Side-chain swaps in a minibinder against a DUF3592 domain-containing protein

The target was a DUF3592 domain-containing protein from an Acidobacteriota bacterium.

Target sequence: MQKSFFRRLVDKILRRNSEDEYRKWLLRYGRVVEGRVIDADDESLNTTTIYYCYHISNVRYESSQLLTPEQGLHRAKYFPGAAVSVRFDPRYPGRAVVE

Starting binder sequence: DDEDEDEEEERRRRYWERSRDPKELVKKLKKKAKMVKEENEEDRPLLARNLKNWLEYRIERMKEFGGDEEILEQIYELFQKLLQ

Predicted complex (target, then binder):
Amino acid sequence: MQKSFFRRLVDKILRRNSEDEYRKWLLRYGRVVEGRVIDADDESLNTTTIYYCYHISNVRYESSQLLTPEQGLHRAKYFPGAAVSVRFDPRYPGRAVVE
Amino acid sequence: DDEDEDEEEERRRRYWERSRDPKELVKKLKKKAKMVKEENEEDRPLLARNLKNWLEYRIERMKEFGGDEEILEQIYELFQKLLQ
Repeated sequence: MQKSFFRRLVDKILRRNSEDEYRKWLLRYGRVVEGRVIDADDESLNTTTIYYCYHISNVRYESSQLLTPEQGLHRAKYFPGAAVSVRFDPRYPGRAVVE
Repeated sequence: DDEDEDEEEERRRRYWERSRDPKELVKKLKKKAKMVKEENEEDRPLLARNLKNWLEYRIERMKEFGGDEEILEQIYELFQKLLQ
């Protein structure tokens, strides 16, 4: 164990910032496919994780996402069983976000 | 980062483990049915259809893992009563 607490904190901050930028990139440039919400797990009123699936060329992908605060204001769009728009990276189709 | 991926994988594993418990399924069903009835009256038929599809999927998966079919049938009957 060579990483200090401070280094681990900085690494987490940098990684989260990169994840936010990748989501923005996917929303702007990712390819679109229709997916389905498999389930939604509500840990609190403001914290929902959705589990969803989508198909690309007959290959099934499953992923999960913490809803953004804005998505949480429109939870009917992410109700279990709902159809959702999925943006994925064609280079790595398992890397996706839900609109 | 590998550590965040490990945490996410563990979260997904715990989710799937809990999703085999019929008591947890009933808790989720009651919460979701309440949402259908209270927050989207104009879209209620669509939300009810989505909830039905979700429940049928969950029951099918629980049967694949050896779930008690009588209990699962009772949960489906509860669903029908919760939506009328």

Every structure and outcome below was computed, and none was measured in an assay.

(1) The binder swaps R12->T/Y15->E/R18->F/K31->T appeared, in the prediction, to impair binding. In the parent, here the starting design, R12 had hydrogen-bonded to target S64, and Y15 had lain against target D39 and Y51 while hydrogen-bonding to D39. Binder R18 and K31 had formed salt bridges with target D41 and D42. The mutant could not be placed reliably, so its contacts were unknown. Removing three positive charges and adding a negative one plausibly suited this acidic stretch poorly, but no single swap could be blamed.

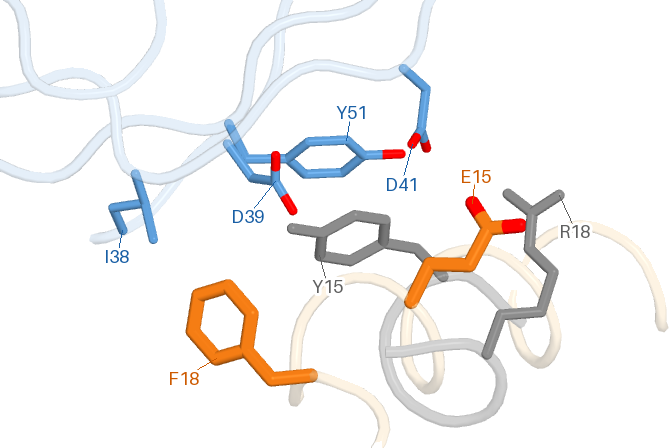
Binder swaps Y15->E/R18->F near target I38, D39, D41 and Y51, with old side chains in gray, new ones in orange and target residues in blue. Here and below, any dashes link polar atoms that lie close in one sampled model; the discussion ignores those that don't recur across predictions.

(2) The Y15->M mutant's predicted affinity for the target decreased. Methionine kept a nonpolar side chain at this site on the first helix, but had neither the ring that had rested on target D39 and Y51 nor the hydroxyl that had bonded to D39. This parent may have depended on those contacts, although the mutant's pose was too uncertain to show what replaced them.

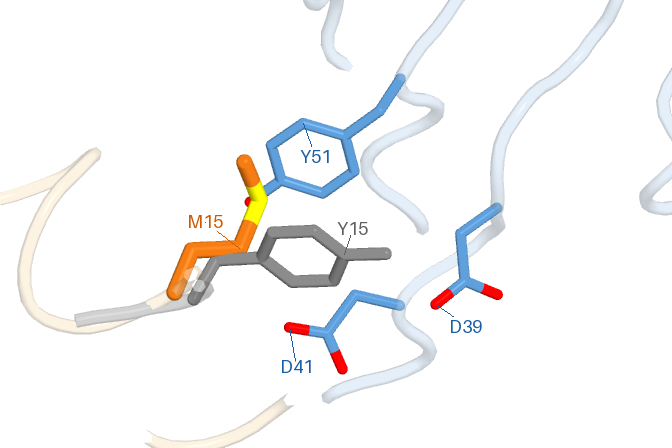
Y15->M laid onto the parent's pose, beside target D39, D41 and Y51.

(3) The modeled complex suggested that D4->P/E39->S/N50->A/W54->Y loosened binding relative to the parent. Binder W54, on the third helix, had hydrogen-bonded to target D39 and the backbone of I38, and packed against D39 and P80. Binder N50 had touched target G81 and binder D4 had touched target R15, whereas the binder's loop residue E39 had no lasting contact. No dependable pose emerged, leaving it open whether the smaller side chains or the proline in the first helix were responsible.

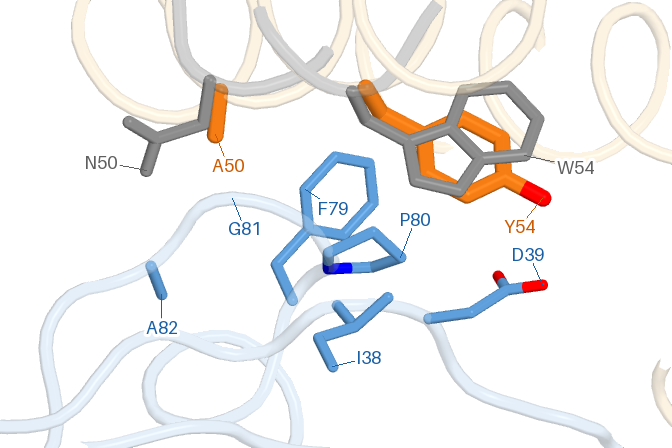
W54->Y/N50->A laid onto the parent's pose, near target I38, D39 and F79 to A82.

(4) Taken together, R11->K/Y15->M/K32->Y/Y57->M appeared to favor binding in the model, and this mutant became the parent. On the second helix, Y32 replaced the lysine's salt bridge to target D39 with a hydrogen bond, while retaining the bond to the A40 backbone and the packing on F79 and P80. Tyrosine plausibly suited a site that needed both a nonpolar face and a polar tip. Binder K11 preserved the salt bridge to target E43, M15 still lay against target D39 and Y51, and M57 rested on target R36 where the tyrosine had met I38. Binder L47, N50 and W54 gained contact with target A76, A82 and I38, respectively, although W54 stopped packing on D39. The gain could not be assigned to one swap, but since Y15->M had been unfavorable alone, its effect evidently depended on, or was outweighed by, the others.

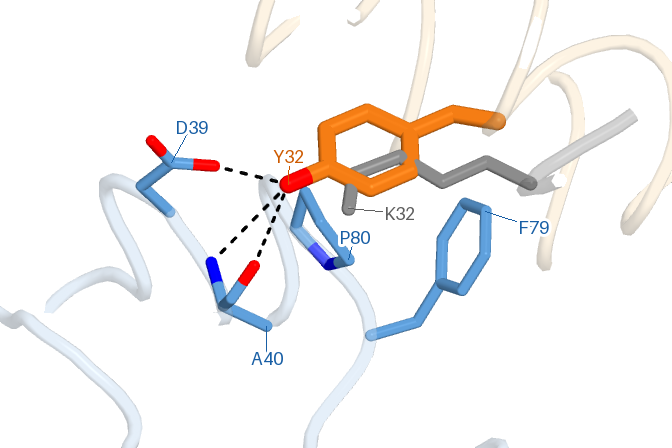
K32->Y beside target D39, A40, F79 and P80.

(5) With D1->R/E8->Y/N50->P/R58->M, affinity was predicted to fall steeply. Binder D1, E8 and R58 had made little or no contact in the parent, while N50 had sat against target G81 and A82. Proline lacks the backbone NH that a helix requires, so P50 may have distorted the third helix where it met the target. With four swaps and no trustworthy pose, this remained an inference.

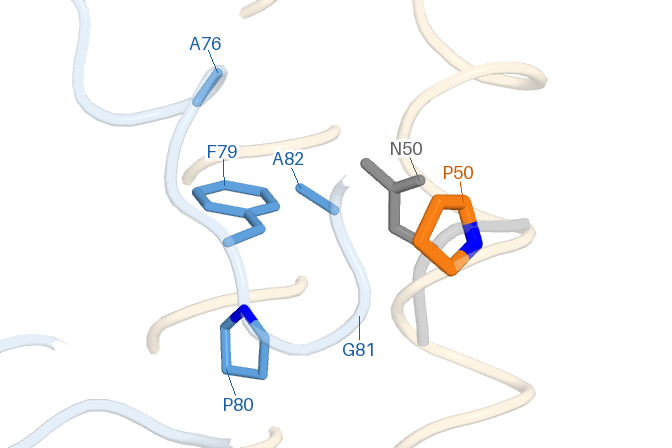
N50->P near target A76, F79, P80, G81 and A82.

(6) In essence, D1->N/D4->K/L51->K/R61->M pushed predicted binding sharply downward. Binder D4 and R61 had formed salt bridges with target R15 and E62, and R61 had also lain against the like-charged target R60. Binder D1 had only grazed target R15, as L51 had grazed F79 and P80. The mutant's placement was unresolved. The swaps removed both charge pairs and put a lysine near a nonpolar loop, any of which could have contributed.

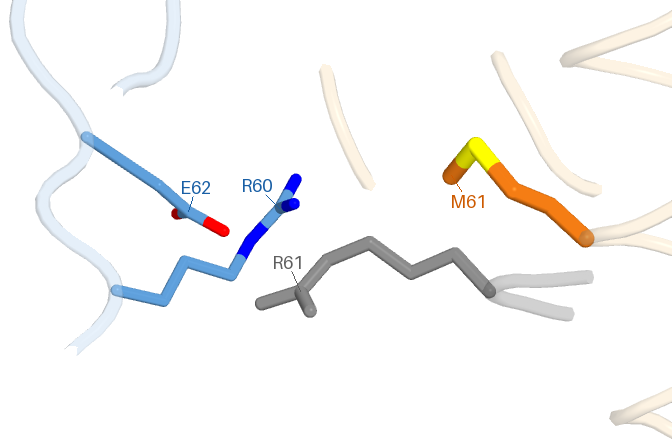
R61->M beside target R60 and E62.

(7) M57->Q appeared to impair modeled binding severely. The methionine had packed against target R36, whereas glutamine found no stable partner, and binder R61 also lost its packing on target R60. Because the two side chains are similar in length, the likely cause was polarity: methionine could lie along the hydrocarbon portion of the arginine, while an amide would tend to favor water.

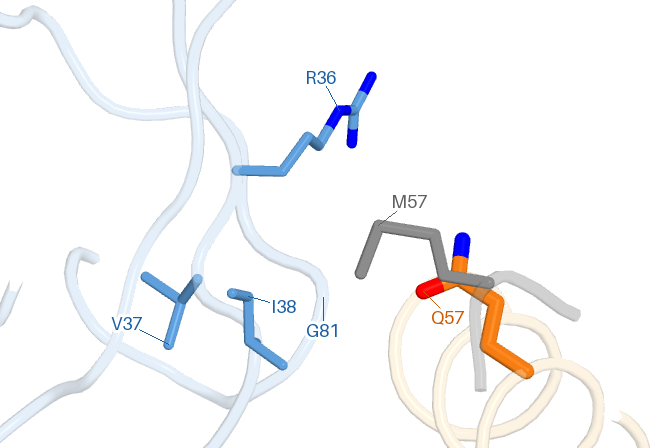
M57->Q near target R36, V37, I38 and G81.

(8) The D4->H/M35->Y/W54->Y/R61->E mutant's computed affinity decreased. Binder H4 lost the salt bridge to target R15, and Y35 packed on target F79 as methionine had. Binder Y54 stayed against target I38 and P80 but lacked the tryptophan's hydrogen bond to the I38 backbone. Binder E61 paired with target R60 in place of the arginine's pairing with E62. Much of the packing thus survived, and the contacts did not single out a cause.

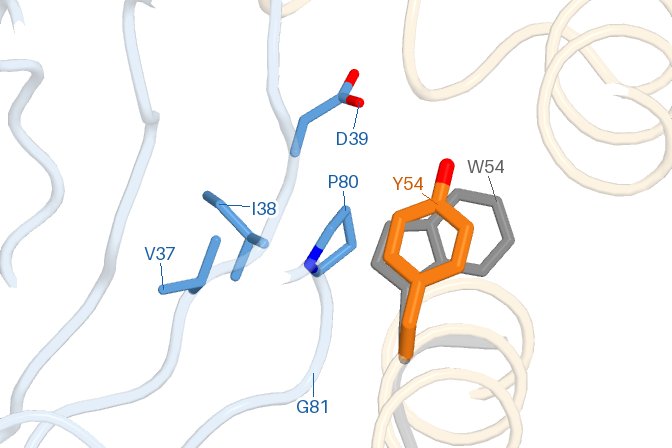
W54->Y near target V37, I38, D39, P80 and G81.

(9) The modeled complex suggested that D4->E left binding essentially unchanged, and the parent was retained. The longer acid gave up the salt bridge with target R15 and only brushed target K12. That bridge, near the binder's N-terminus, therefore seemed to contribute little.

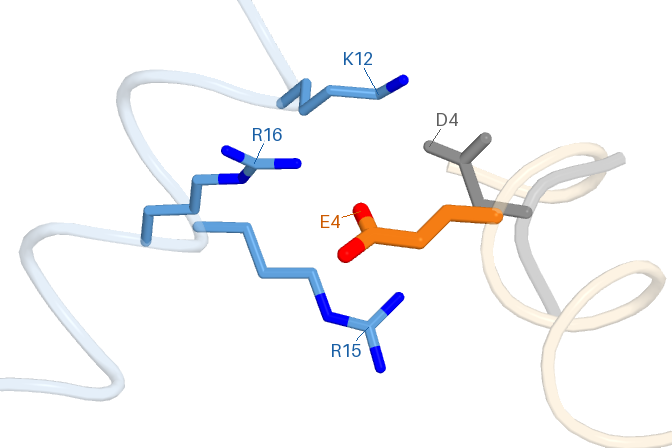
D4->E near target K12, R15 and R16.

(10) Taken on its own, E8->D appeared binding-neutral in the prediction and was not carried forward. Neither acid held a persistent contact with the target, so shortening the side chain while keeping its charge presumably disturbed little.

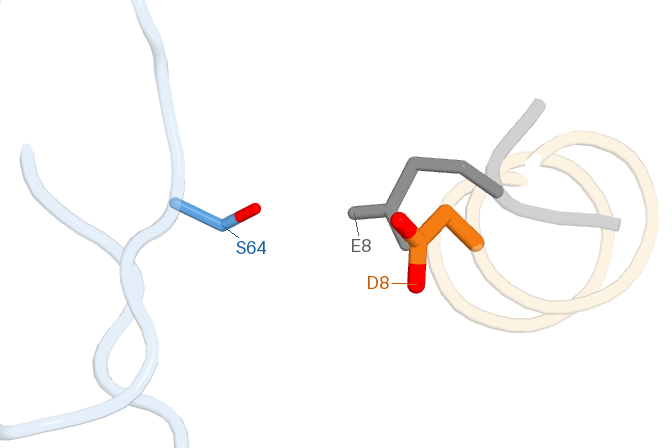
E8->D near target S64.

(11) With D4->T, affinity was expected to stay about where it was, and the parent again remained. Threonine exchanged the salt bridge to target R15 for a hydrogen bond to the same residue. Together with D4->E, this suggested that binder position 4 did not require a charge pair.

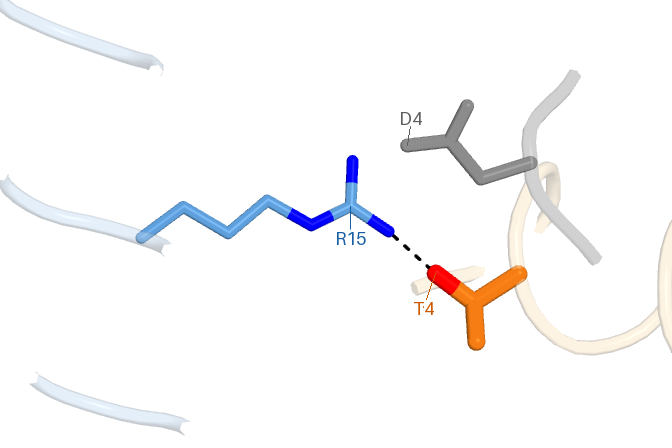
D4->T beside target R15, with the old binder laid onto the new pose.

(12) On balance, R12->L pushed predicted binding upward, and the mutant became the parent. The arginine had made no sustained contact in the previous parent, whereas leucine packed against target E62 and S63. A compact, helix-favoring nonpolar residue plausibly fitted this strand surface better than a long, mobile charge. Nearby, binder E5 gained a salt bridge to target R95, and binder E8 packed on and hydrogen-bonded to target S63. The gain came despite the loss of binder K11's bridge to target E43 and of the packing of binder W54 and R61 on target I38 and R60.

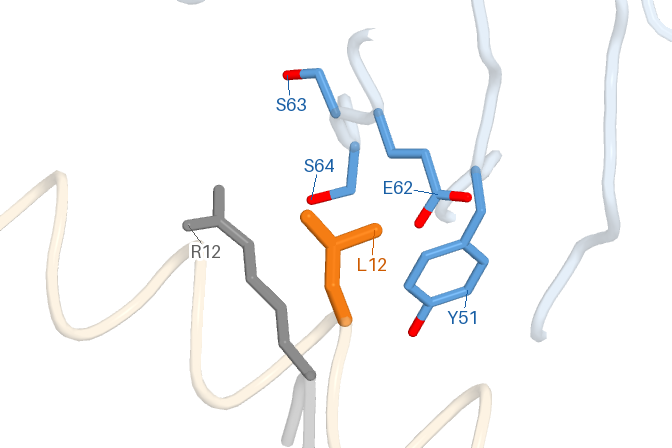
R12->L near target Y51, E62, S63 and S64.

(13) Y32->L appeared to impair binding in the model. Leucine still packed on target F79 and P80 but could not make the hydrogen bonds to D39 and the A40 backbone. Binder M15 gained packing on target D39, while binder K28 lost it, and the E5 bridge to target R95 and E8 packing on target S63 disappeared. Nonpolar contact alone seemed insufficient at position 32, where both lysine and tyrosine had also supplied a hydrogen-bond donor.

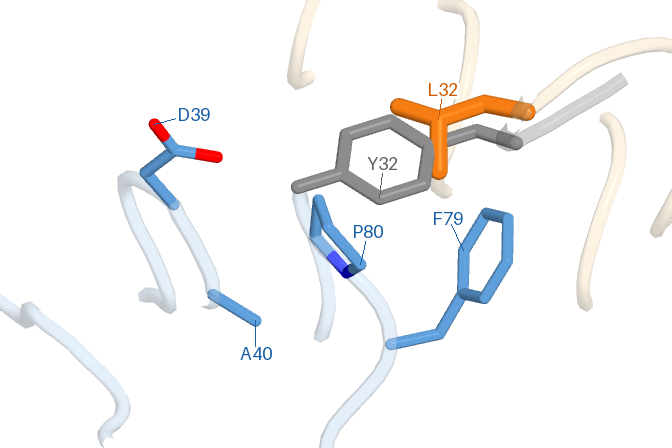
Y32->L beside target D39, A40, F79 and P80.

(14) The W54->F mutant's predicted affinity increased, and it became the parent. Phenylalanine gave up the hydrogen bond to the target I38 backbone but packed on D39 as well as P80. Binder N53 came into contact with target G81, while binder L51 left target F79. The smaller ring may have let the third helix settle more closely, making the hydrogen bond dispensable. Tyrosine had been tried here only alongside other swaps, so its hydroxyl could not be judged separately.

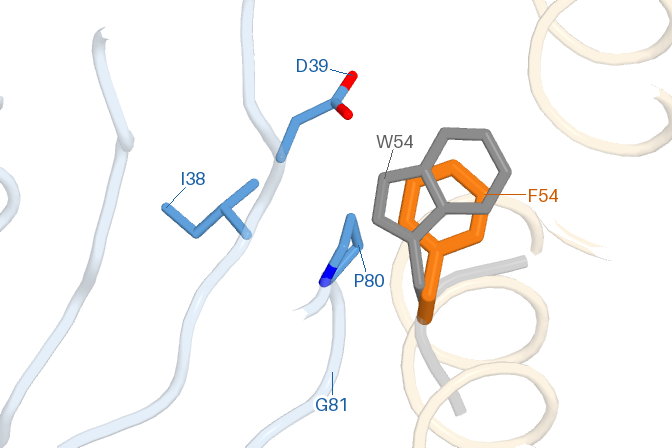
W54->F near target I38, D39, P80 and G81.

(15) The modeled complex suggested that E3->M/L12->M/R18->K/L51->G greatly loosened binding. Binder M12 reached more of the target than leucine had, touching Y51, E62 and S63, and binder F54 gained contact with target I38. However, K18 did not keep the arginine's salt bridge to target D41, and M3 lost a marginal contact with target R15. Binder G51 only skimmed target P80, and glycine may have destabilized the third helix. Binder Y32, V36 and N53 also lost contacts with target A40, F79 and G81, respectively. These scattered losses may have outweighed the added packing, but no swap was isolated.

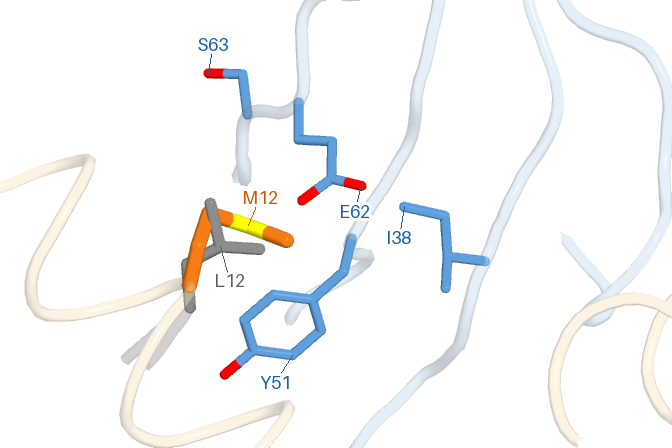
L12->M near target I38, Y51, E62 and S63.

(16) Taken as a set, E8->A/L12->Q/M15->D/K28->P appeared to disfavor modeled binding strongly. The pose shifted, and none of the four new residues engaged the target steadily. Binder E8 had only grazed target S64, but L12 had packed on target E62 and M15 on target I38 and Y51. Binder K28 had bridged target D39 and D41 and bonded to the A40 backbone. Binder W16 also lost its hydrogen bond to target E62, R18 its bridge to D41, and F54 its packing on D39. Polar residues on a packing face, an extra acid near target acids and a proline in the second helix were all plausible causes.

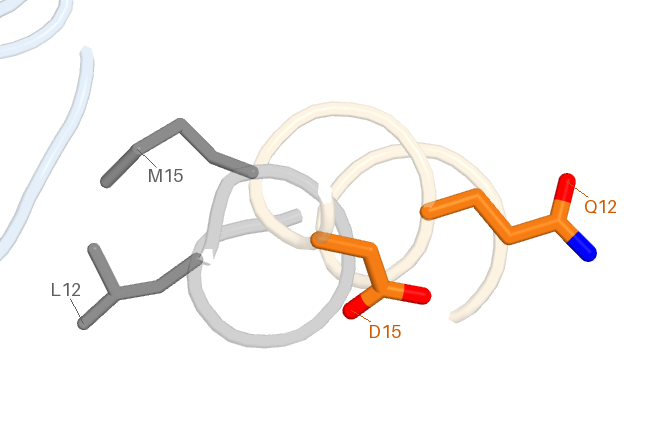
L12->Q/M15->D, with the old binder laid onto the new pose and no target residue close enough to be drawn.

The best design overall was mutant 14, which carried R11->K/R12->L/Y15->M/K32->Y/W54->F/Y57->M. It had a confidently modeled interface and was predicted to bind far better than the starting design.

Final binder sequence: DDEDEDEEEEKLRRMWERSRDPKELVKKLKKYAKMVKEENEEDRPLLARNLKNFLEMRIERMKEFGGDEEILEQIYELFQKLLQ

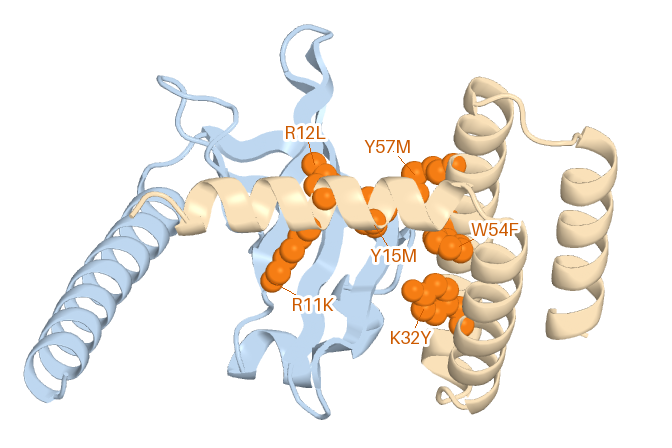
The whole final complex, with the target in pale blue, the binder in pale orange and side chains that differ from the start as orange spheres.

For this target, the predictions favored nonpolar packing bordered by charge pairs. Single swaps supported leucine at binder position 12 against target E62, phenylalanine at 54 against D39 and P80, methionine at 57 along R36, and at 32 a tyrosine that both packed on F79 and P80 and bonded to D39 and A40. With less direct support, the favored design placed binder M15 and W16 against target I38, and M35, V36 and L47 around target F79. Its basic residues R18, K28, K31 and R58 paired with the target's acidic D39, D41 and D42, and its R61 with target E62. Binder positions 4 and 8 tolerated the modest changes tried singly. The predictions argued against glutamine at 57, removal of the hydrogen-bond donor at 32, and Y15->M without accompanying swaps. More tentatively, since these changes came only in combinations, they disfavored proline or glycine within the helices, acids at 15, and loss of the positive charges facing the target's acidic strand.